Mutants of a minibinder against a Runella thioesterase

The target is a thioesterase from Runella: MEIVKDLIKDYPSYVEIPVQWGDMDAMQHVNNTVYLRYMESSRIRFFSDILRIGFAPDGVGAILAEIRCKYKFPLTYPDTVIVTSRIIPESWDEFSVQIQHLVVSKTYERVAAEGVARIVFYDYLNKQKAAIPDAIKTRLLMP

The starting minibinder is: RSSAAGVSVYGYRDPDGDKVLYIQYPINGEFEPPPEDLPDEPAFSRAELERIAREMAPYAERQFNR

In silico complex, binder last:
């Protein structure tokens, strides 16, 4: 799978998700909102790996503030998608970071969608935005 | 373009002709300003945008809280 490997080579994290027949809508293509759920699955895996290594203060979590999804190729059943995550370099500020996603069709060896999610760190104890945890900053410096 | 259940959803075609969805969630009840440079070309019906807003609204403020 050299084409797929090349498409995702700059992404340290990904998941493989089988497209389900029920993911399609009446137009016989995967519904547009399902792509966002694929991206969510990859993003959660990515942050789970970061948090497992590092240390985050109690009561601090990550909130999806916005997501942009560009649809490039319609997905159909059967297929398997590779869904990637990476931090966009230099995208962070005091409270937030942007995550880039690809949704890649294994069957067609093509990028089906591109996404960018902005994640804001939030202190639920004090009900305010929180500085990015140091553990996550450490991961930002590692390829 | 459409707001429902506490989220803001925009749908358009970009200059490449590809459909784009852009969704904003409020942080502590407040939305950031909408993007100013979005193309005017519509890519989704109003009914589609409203349905998308309802489907995606449960993610407001709690996306990664579990």
């Amino acid at each position: 799978m050299e084409i797929v490997k090349d498409l995702i080579k700059d992404y340290p994290s990904y998941v493989e998700i089988p497209v389900q027949w029920g993911d399609m809508d009446a137009m016989q293509h995967v519904n547009n909102t399902v792509y966002l759920r694929y991206m969510e699955s990859s993003r959660i895996r990515f942050f789970s790996d970061i948090l497992r290594i590092g240390f985050a203060p109690d009561g601090v979590g990550a909130i999806l503030a916005e997501i942009r999804c560009k649809y490039k190729f319609p997905l159909t059943y059967p297929d398997t998608v590779i869904v990637t995550s990476r931090i966009i370099p230099e995208s962070w500020d005091e409270f937030s970071v942007q995550i880039q996603h690809l949704v890649v069709s294994k069957t067609y060896e093509r990028v089906a969608a591109e996404g960018v999610a902005r994640i804001v760190f939030y202190d639920y104890l004090n009900k305010q935005k929180a500085a990015i945890p140091d553990a996550i900053k450490t991961r930002l410096l590692m390829p | 373009r459409s707001s429902a259940a506490g989220v803001s959803v925009y749908g358009y075609r970009d200059p490449d002709g590809d459909k784009v969805l852009y969704i904003q969630y409020p942080i502590n009840g407040e939305f950031e300003p909408p993007p100013e440079d979005l193309p005017d070309e519509p890519a989704f019906s109003r009914a589609e945008l409203e349905r998308i807003a309802r489907e995606m609204a449960p993610y407001a403020e709690r996306q990664f809280n579990r």

Nothing here was assayed; the structures and all effects on binding are a model's predictions.

Once F44W and Q63L are made, the binder is predicted to grip the target about as tightly as the starting design, which remains the current lead. In a binder loop, Trp44 rests against target Asn32 and Tyr71, which the smaller phenylalanine only grazed. In the binder helix, Leu63 settles on target Ala62, where glutamine brushed Arg43, Ala62 and Leu64. The closer packing brings no net gain.

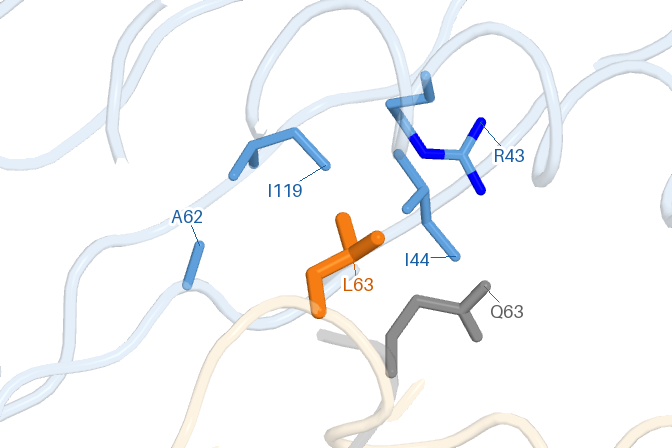
Q63L, with the old binder laid onto the new pose: old side chain gray, new one orange, and target Arg43, Ile44, Ala62 and Ile119 blue. Throughout, dashed lines are the polar contacts of just the one model drawn; a bond that most other predictions lack is treated as absent in the text.

D14M with E32K yields a binder predicted to hold the target about as firmly as the current lead, and neither replacement is kept. Met14, on the binder's first strand, gives up a salt bridge to target Lys70. At binder loop position 32, glutamate paired with target Arg118 while sitting near the like charge of Glu66; lysine pairs with Glu66 and sits near Arg118. The reversal seems to trade one electrostatic compromise for another.

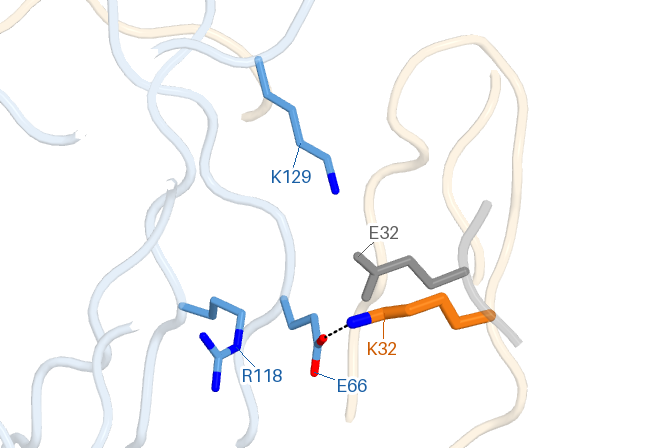
E32K with target Glu66, Arg118 and Lys129.

With Y22Q and Y25M, predicted affinity rises, and this mutant becomes the current lead. Both lie on the binder's second strand, which pairs with a target strand. Gln22 keeps tyrosine's hydrogen bond to target Glu66 and its packing against Glu66 and Arg68. Met25 still lies against target Leu64 and keeps the backbone bond to Ala65, while binder Gln24 newly engages Glu66. Slimmer, flexible side chains may let the strands settle together, though this mutant alone cannot apportion the credit.

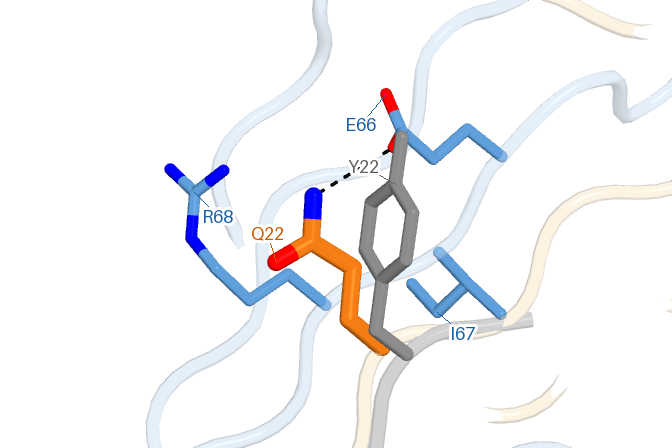
Y22Q with target Glu66, Ile67 and Arg68.

R66A appears inconsequential for predicted binding and is not kept. The binder's C-terminal residue leans on target Tyr124 whether it is arginine or alanine, so the long, charged side chain probably adds little.

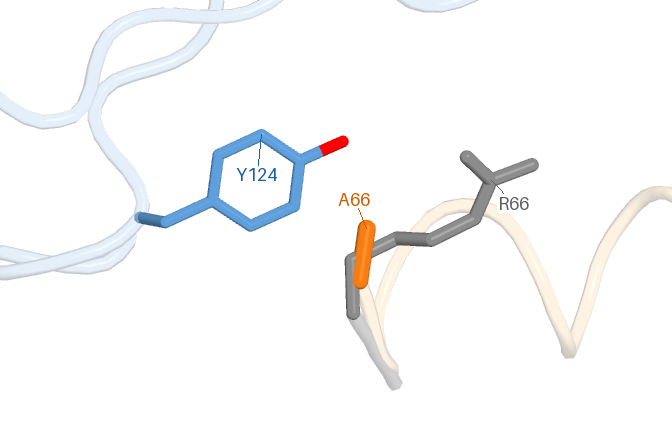
R66A with target Tyr124.

Set D18F and N28I against the current lead, and the predicted advantage goes to the lead by a wide margin. Binder Asp18, on the second strand, had a salt bridge to target Lys70, and Asn28, in a binder loop, hydrogen-bonded to target Tyr122 and the Lys127 backbone. Hydrophobic side chains can do neither job. The mutant cannot be placed reliably on the target, however, and either replacement could be responsible.

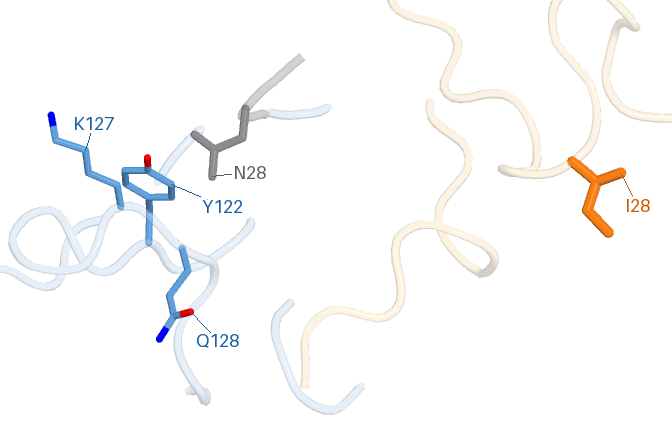
N28I laid onto the earlier design's pose, with target Tyr122, Lys127 and Gln128.

Once D14Q and F44S are made, the binder is expected to grip more loosely than the current lead. Gln14 still hydrogen-bonds to target Lys70 but lacks the charge for a salt bridge, and Ser44 loses phenylalanine's glancing contact with target Asn32. The lost charge may matter, but D14M removed it without net cost in another pairing, so losing the ring at 44 is also suspect.

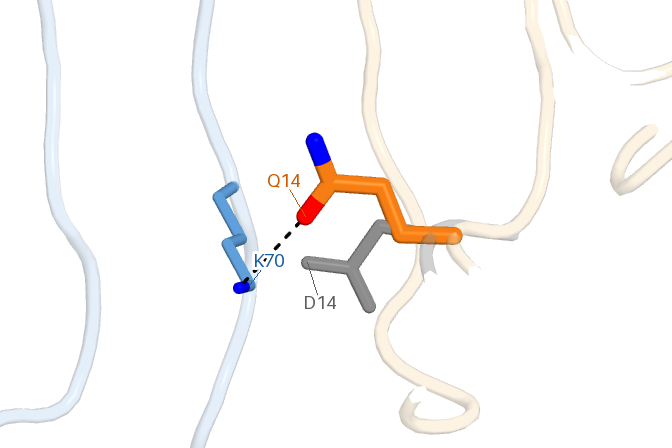
D14Q with target Lys70.

L21R yields a binder predicted to grip far less firmly than the current lead. Binder Leu21 sits within the paired strand, its backbone bonded to target Cys69 and its side chain against Tyr71. No trustworthy arrangement emerges for the mutant, but a long, charged side chain plausibly fits badly where leucine covered an aromatic ring.

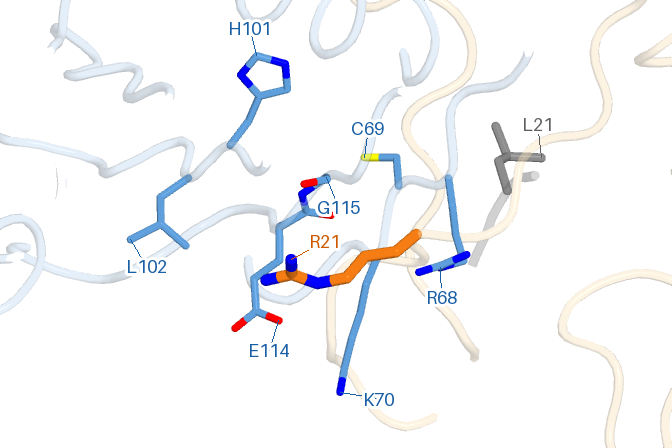
L21R laid onto the earlier design's pose, with target residues including Arg68, Cys69 and Lys70.

With L21Q, computed affinity falls, though less steeply than with arginine. Binder Gln21 preserves the backbone bond to target Cys69 and the packing against Tyr71, and even adds a hydrogen bond to that tyrosine. The inference is that leucine's hydrophobic surface is worth more here than an extra polar interaction, which must pay for displacing water.

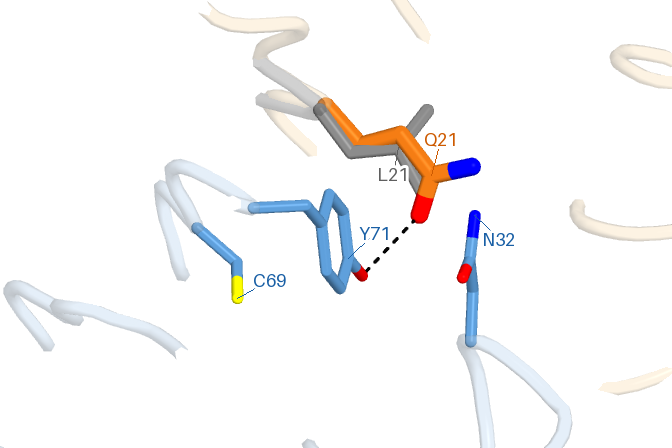
L21Q with target Asn32, Cys69 and Tyr71.

I27V appears to make little difference to modelled binding, and the current lead stands. From a binder loop, Ile27 reaches target Ile63, Val120, Tyr122 and Lys129. Valine keeps Val120 and Lys129 and exchanges the others for Ala65. This largely hydrophobic patch seems to accept either branched side chain.

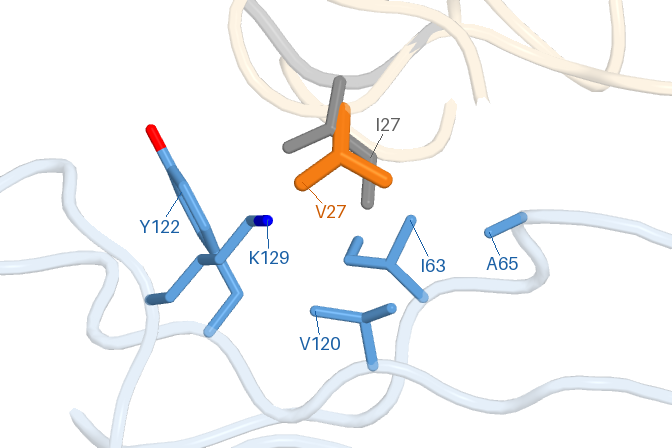
I27V with target Ile63, Ala65, Val120, Tyr122 and Lys129.

For D18R and E32D versus the current lead, the predicted advantage goes to the mutant, and both replacements are carried forward. Binder Arg18 forfeits the salt bridge to target Lys70, yet still lies along Lys70 and Lys72 and gains a hydrogen bond to the Lys72 backbone. Binder Asp32 keeps the bridge to target Arg118, leaves Ala65 and sits near the like charge of Glu66. Charge alone would argue against this pair. Arginine's reach to the backbone may compensate, but neither replacement is tested alone.

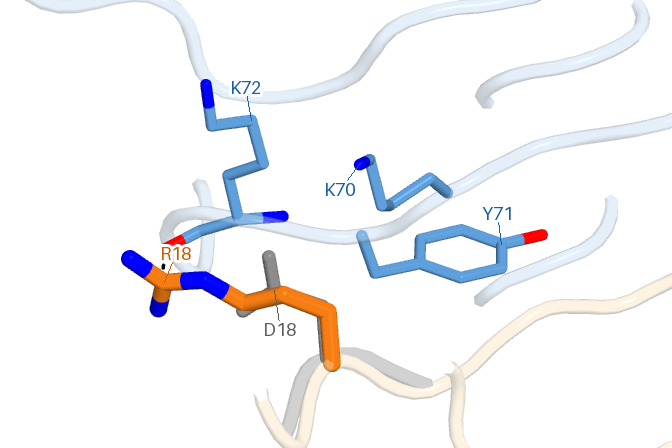
D18R with target Lys70, Tyr71 and Lys72.

Once R18Y and N28V are made, the modelled grip is looser than that of the current lead. Binder Tyr18 stays against target Lys70 and Lys72 but loses the bond to the Lys72 backbone. Binder Val28 touches target Tyr122 without asparagine's hydrogen bonds to Tyr122 and Lys127. Packing apparently cannot stand in for these polar contacts, even with a new salt bridge from binder Glu30 to target Lys129.

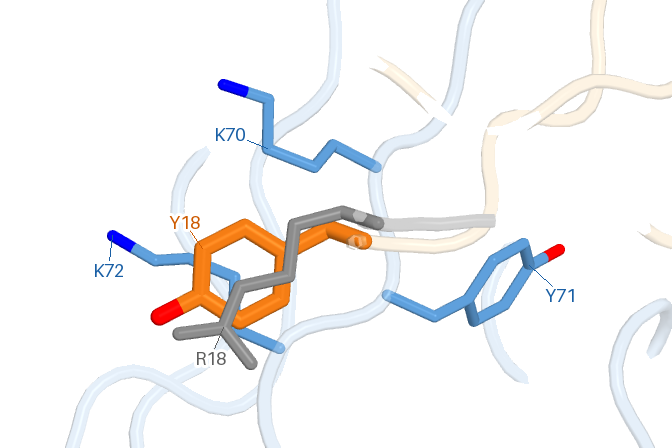
R18Y with target Lys70, Tyr71 and Lys72.

I23Y yields a binder expected to hold on far less firmly than the current lead. On the paired strand, Tyr23 retains isoleucine's backbone bond and packing with target Ile67 and extends to Leu36. Meanwhile, Ile52 and Glu55 in the binder helix lose their hold on target Thr33. The ring is probably too bulky for this space and nudges the helix away.

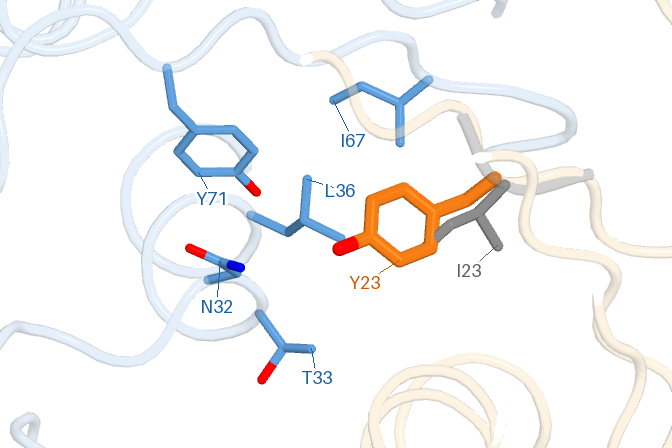
I23Y with target Asn32, Thr33, Leu36, Ile67 and Tyr71.

With M25F and M56F, predicted affinity stays about where it was, so neither is kept. Binder Phe25 adds target Ala65 to methionine's packing against Leu64, and Phe56, in the binder helix, covers target Thr33 as well as Leu36. Binder Tyr59, however, no longer rests on target Glu40. There seems to be room for both rings, but no net reward.

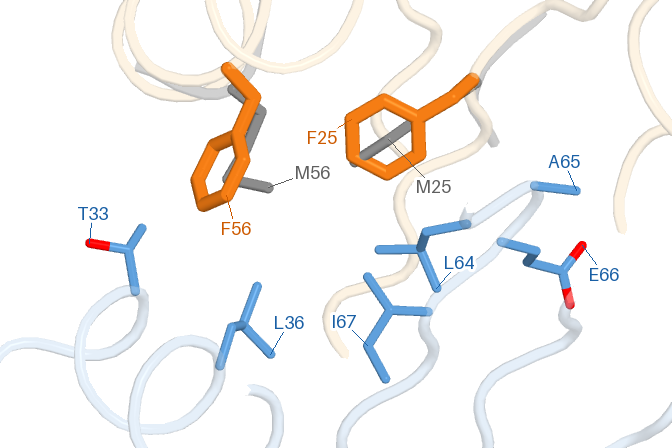
M25F and M56F with target residues including Thr33, Leu36, Leu64 and Ala65.

Q22Y appears neutral for predicted binding, and the current lead keeps its glutamine. The restored tyrosine hydrogen-bonds to and lies against target Glu66 as glutamine does, though it misses Arg68. This suggests that the earlier gain from Y22Q and Y25M owed more to Met25, with the caveat that the binder has since changed elsewhere.

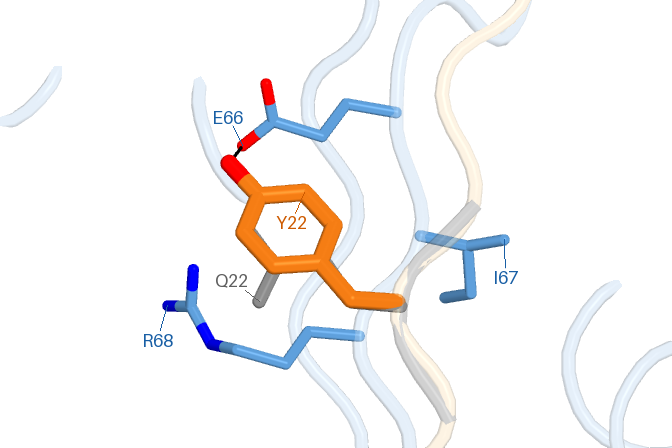
Q22Y with target Glu66, Ile67 and Arg68.

Between the mutant carrying Y12R and L21E and the current lead, predicted binding strongly favors the lead. Binder Tyr12, on the first strand, only brushed target Arg68, whereas binder Leu21 covered target Tyr71. The mutant's position on the target is too uncertain for its contacts to be read. Glutamate at 21 is the natural suspect, since arginine and glutamine there each cost predicted affinity, but an arginine at 12 could also be repelled by target Arg68.

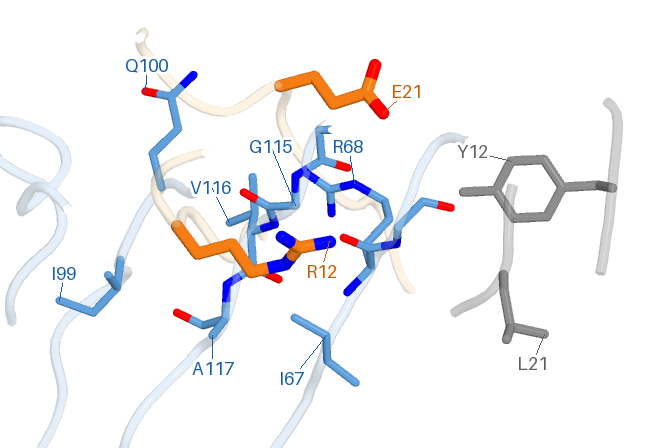
L21E and Y12R laid onto the earlier design's pose, with target residues including Ile67, Arg68 and Cys69.

Once Q22S and I23K are made, the binder is predicted to grip far more loosely than the current lead. Binder Gln22 had engaged target Glu66 and Arg68, and binder Ile23 lay against target Ile67. No dependable complex emerges, so the explanation rests on those old contacts. Serine may be too short to reach Glu66, and lysine would bring a charge into a hydrophobic spot in the middle of the paired strand; the two effects cannot be separated.

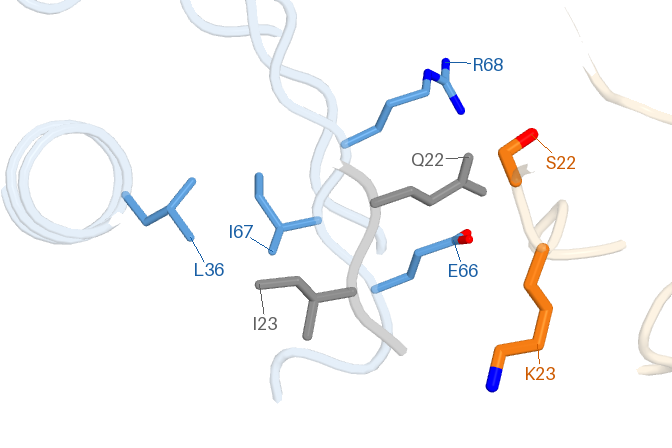
I23K and Q22S laid onto the earlier design's pose, with target Leu36, Glu66, Ile67 and Arg68.

M25Y with Q63L yields a binder expected to grip less firmly than the current lead. Binder Tyr25 keeps methionine's contacts and adds packing against target Ala65. Binder Gln63, though, had nestled against target Ile63 and Leu64 and made hydrogen bonds with Leu64 and Tyr124; leucine merely skims target Ile44. Q63L may cost more now than in the starting design, where glutamine was hardly engaged, and undoing Met25 may also contribute.

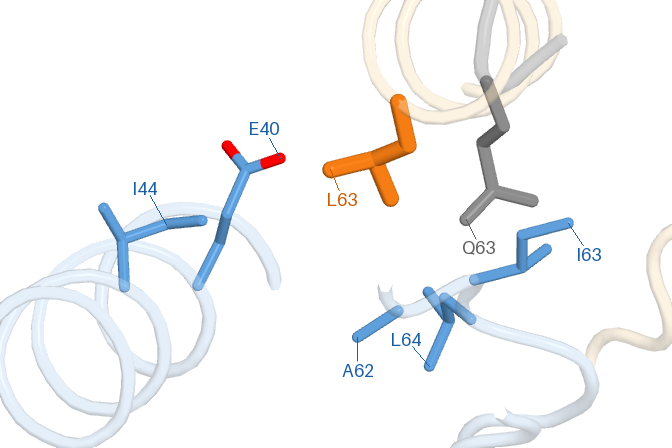
Q63L with target Glu40, Ile44, Ala62, Ile63 and Leu64.

With Y12S and K19S, computed affinity falls sharply. Binder Ser12 loses tyrosine's light touch on target Arg68, while binder Ser19 keeps the backbone bond to target Tyr71. These contacts do not explain so large a drop. One possibility is that small serines in both strands leave the binder's own sheet less well supported.

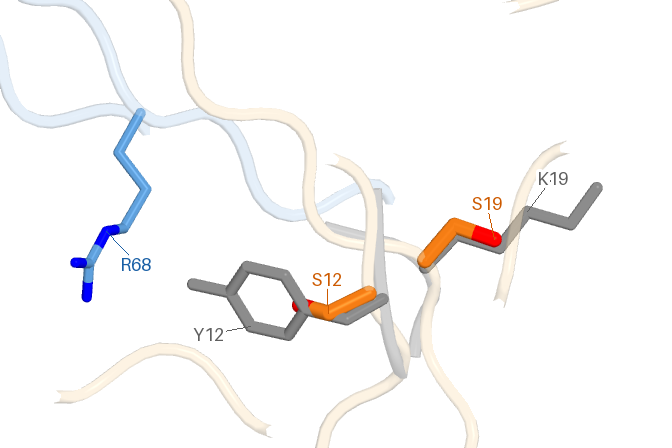
K19S and Y12S with target Arg68.

Y10R appears beneficial to predicted binding, and this mutant becomes the current lead. Position 10 lies on the binder's first strand, and neither tyrosine nor arginine there makes lasting contact with the target, so the effect is presumably indirect. Binder Tyr12 now hydrogen-bonds to target Arg68, and binder Asp32 settles against target Val120 and Lys129, away from the like charge of Glu66. These shifts may account for the gain, though how the arginine brings them about is unclear.

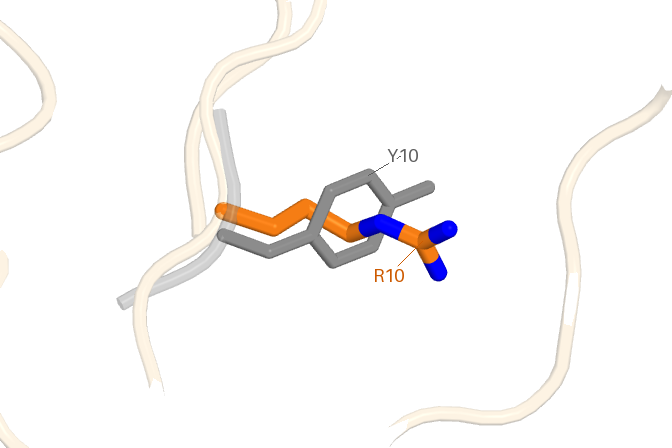
Y10R, with no target residue close enough to be drawn.

The best design overall carries Y10R, D18R, Y22Q, Y25M and E32D. It is predicted to bind far better than the starting design, and its interface is modelled with confidence.

Its sequence is: RSSAAGVSVRGYRDPDGRKVLQIQMPINGEFDPPPEDLPDEPAFSRAELERIAREMAPYAERQFNR

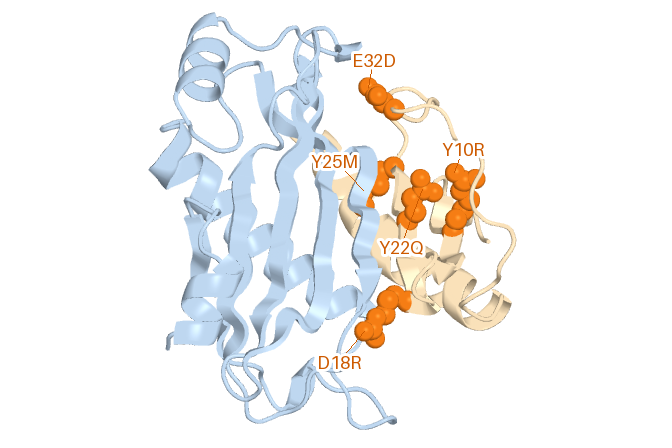
The whole final complex, with the target pale blue, the binder pale orange and the side chains that differ from the start as orange spheres.

Against this target, the predictions favor a binder strand whose backbone at positions 19, 21, 23 and 25 pairs with target Tyr71, Cys69, Ile67 and Ala65. The clearest side-chain preferences are aliphatic: leucine at 21 over target Tyr71 and isoleucine at 23 against target Ile67. Methionine suits position 25 beside target Leu64, glutamine or tyrosine at 22 can bond to target Glu66, and isoleucine or valine at 27 covers the patch around target Val120. The binder helix adds a second surface, with Ile52, Met56 and Tyr59 against target Thr33, Leu36 and Glu40.

Around that core, the favored designs have polar side chains, although the evidence comes from paired replacements: Asp14 at target Lys70, Arg18 at the target Lys72 backbone, Asn28 at target Tyr122 and Lys127, Asp32 at target Arg118, and Gln63 at the target Leu64 backbone. Arginine is preferred to tyrosine at binder position 10, outside the contact surface. The predictions argue against polar or charged residues at 21 and a bulky ring at 23. With less certainty about the individual culprit, they also argue against a charge at 23, hydrophobic or aromatic replacements at 18 and 28, and trimming positions 12, 19 or 44 to serine.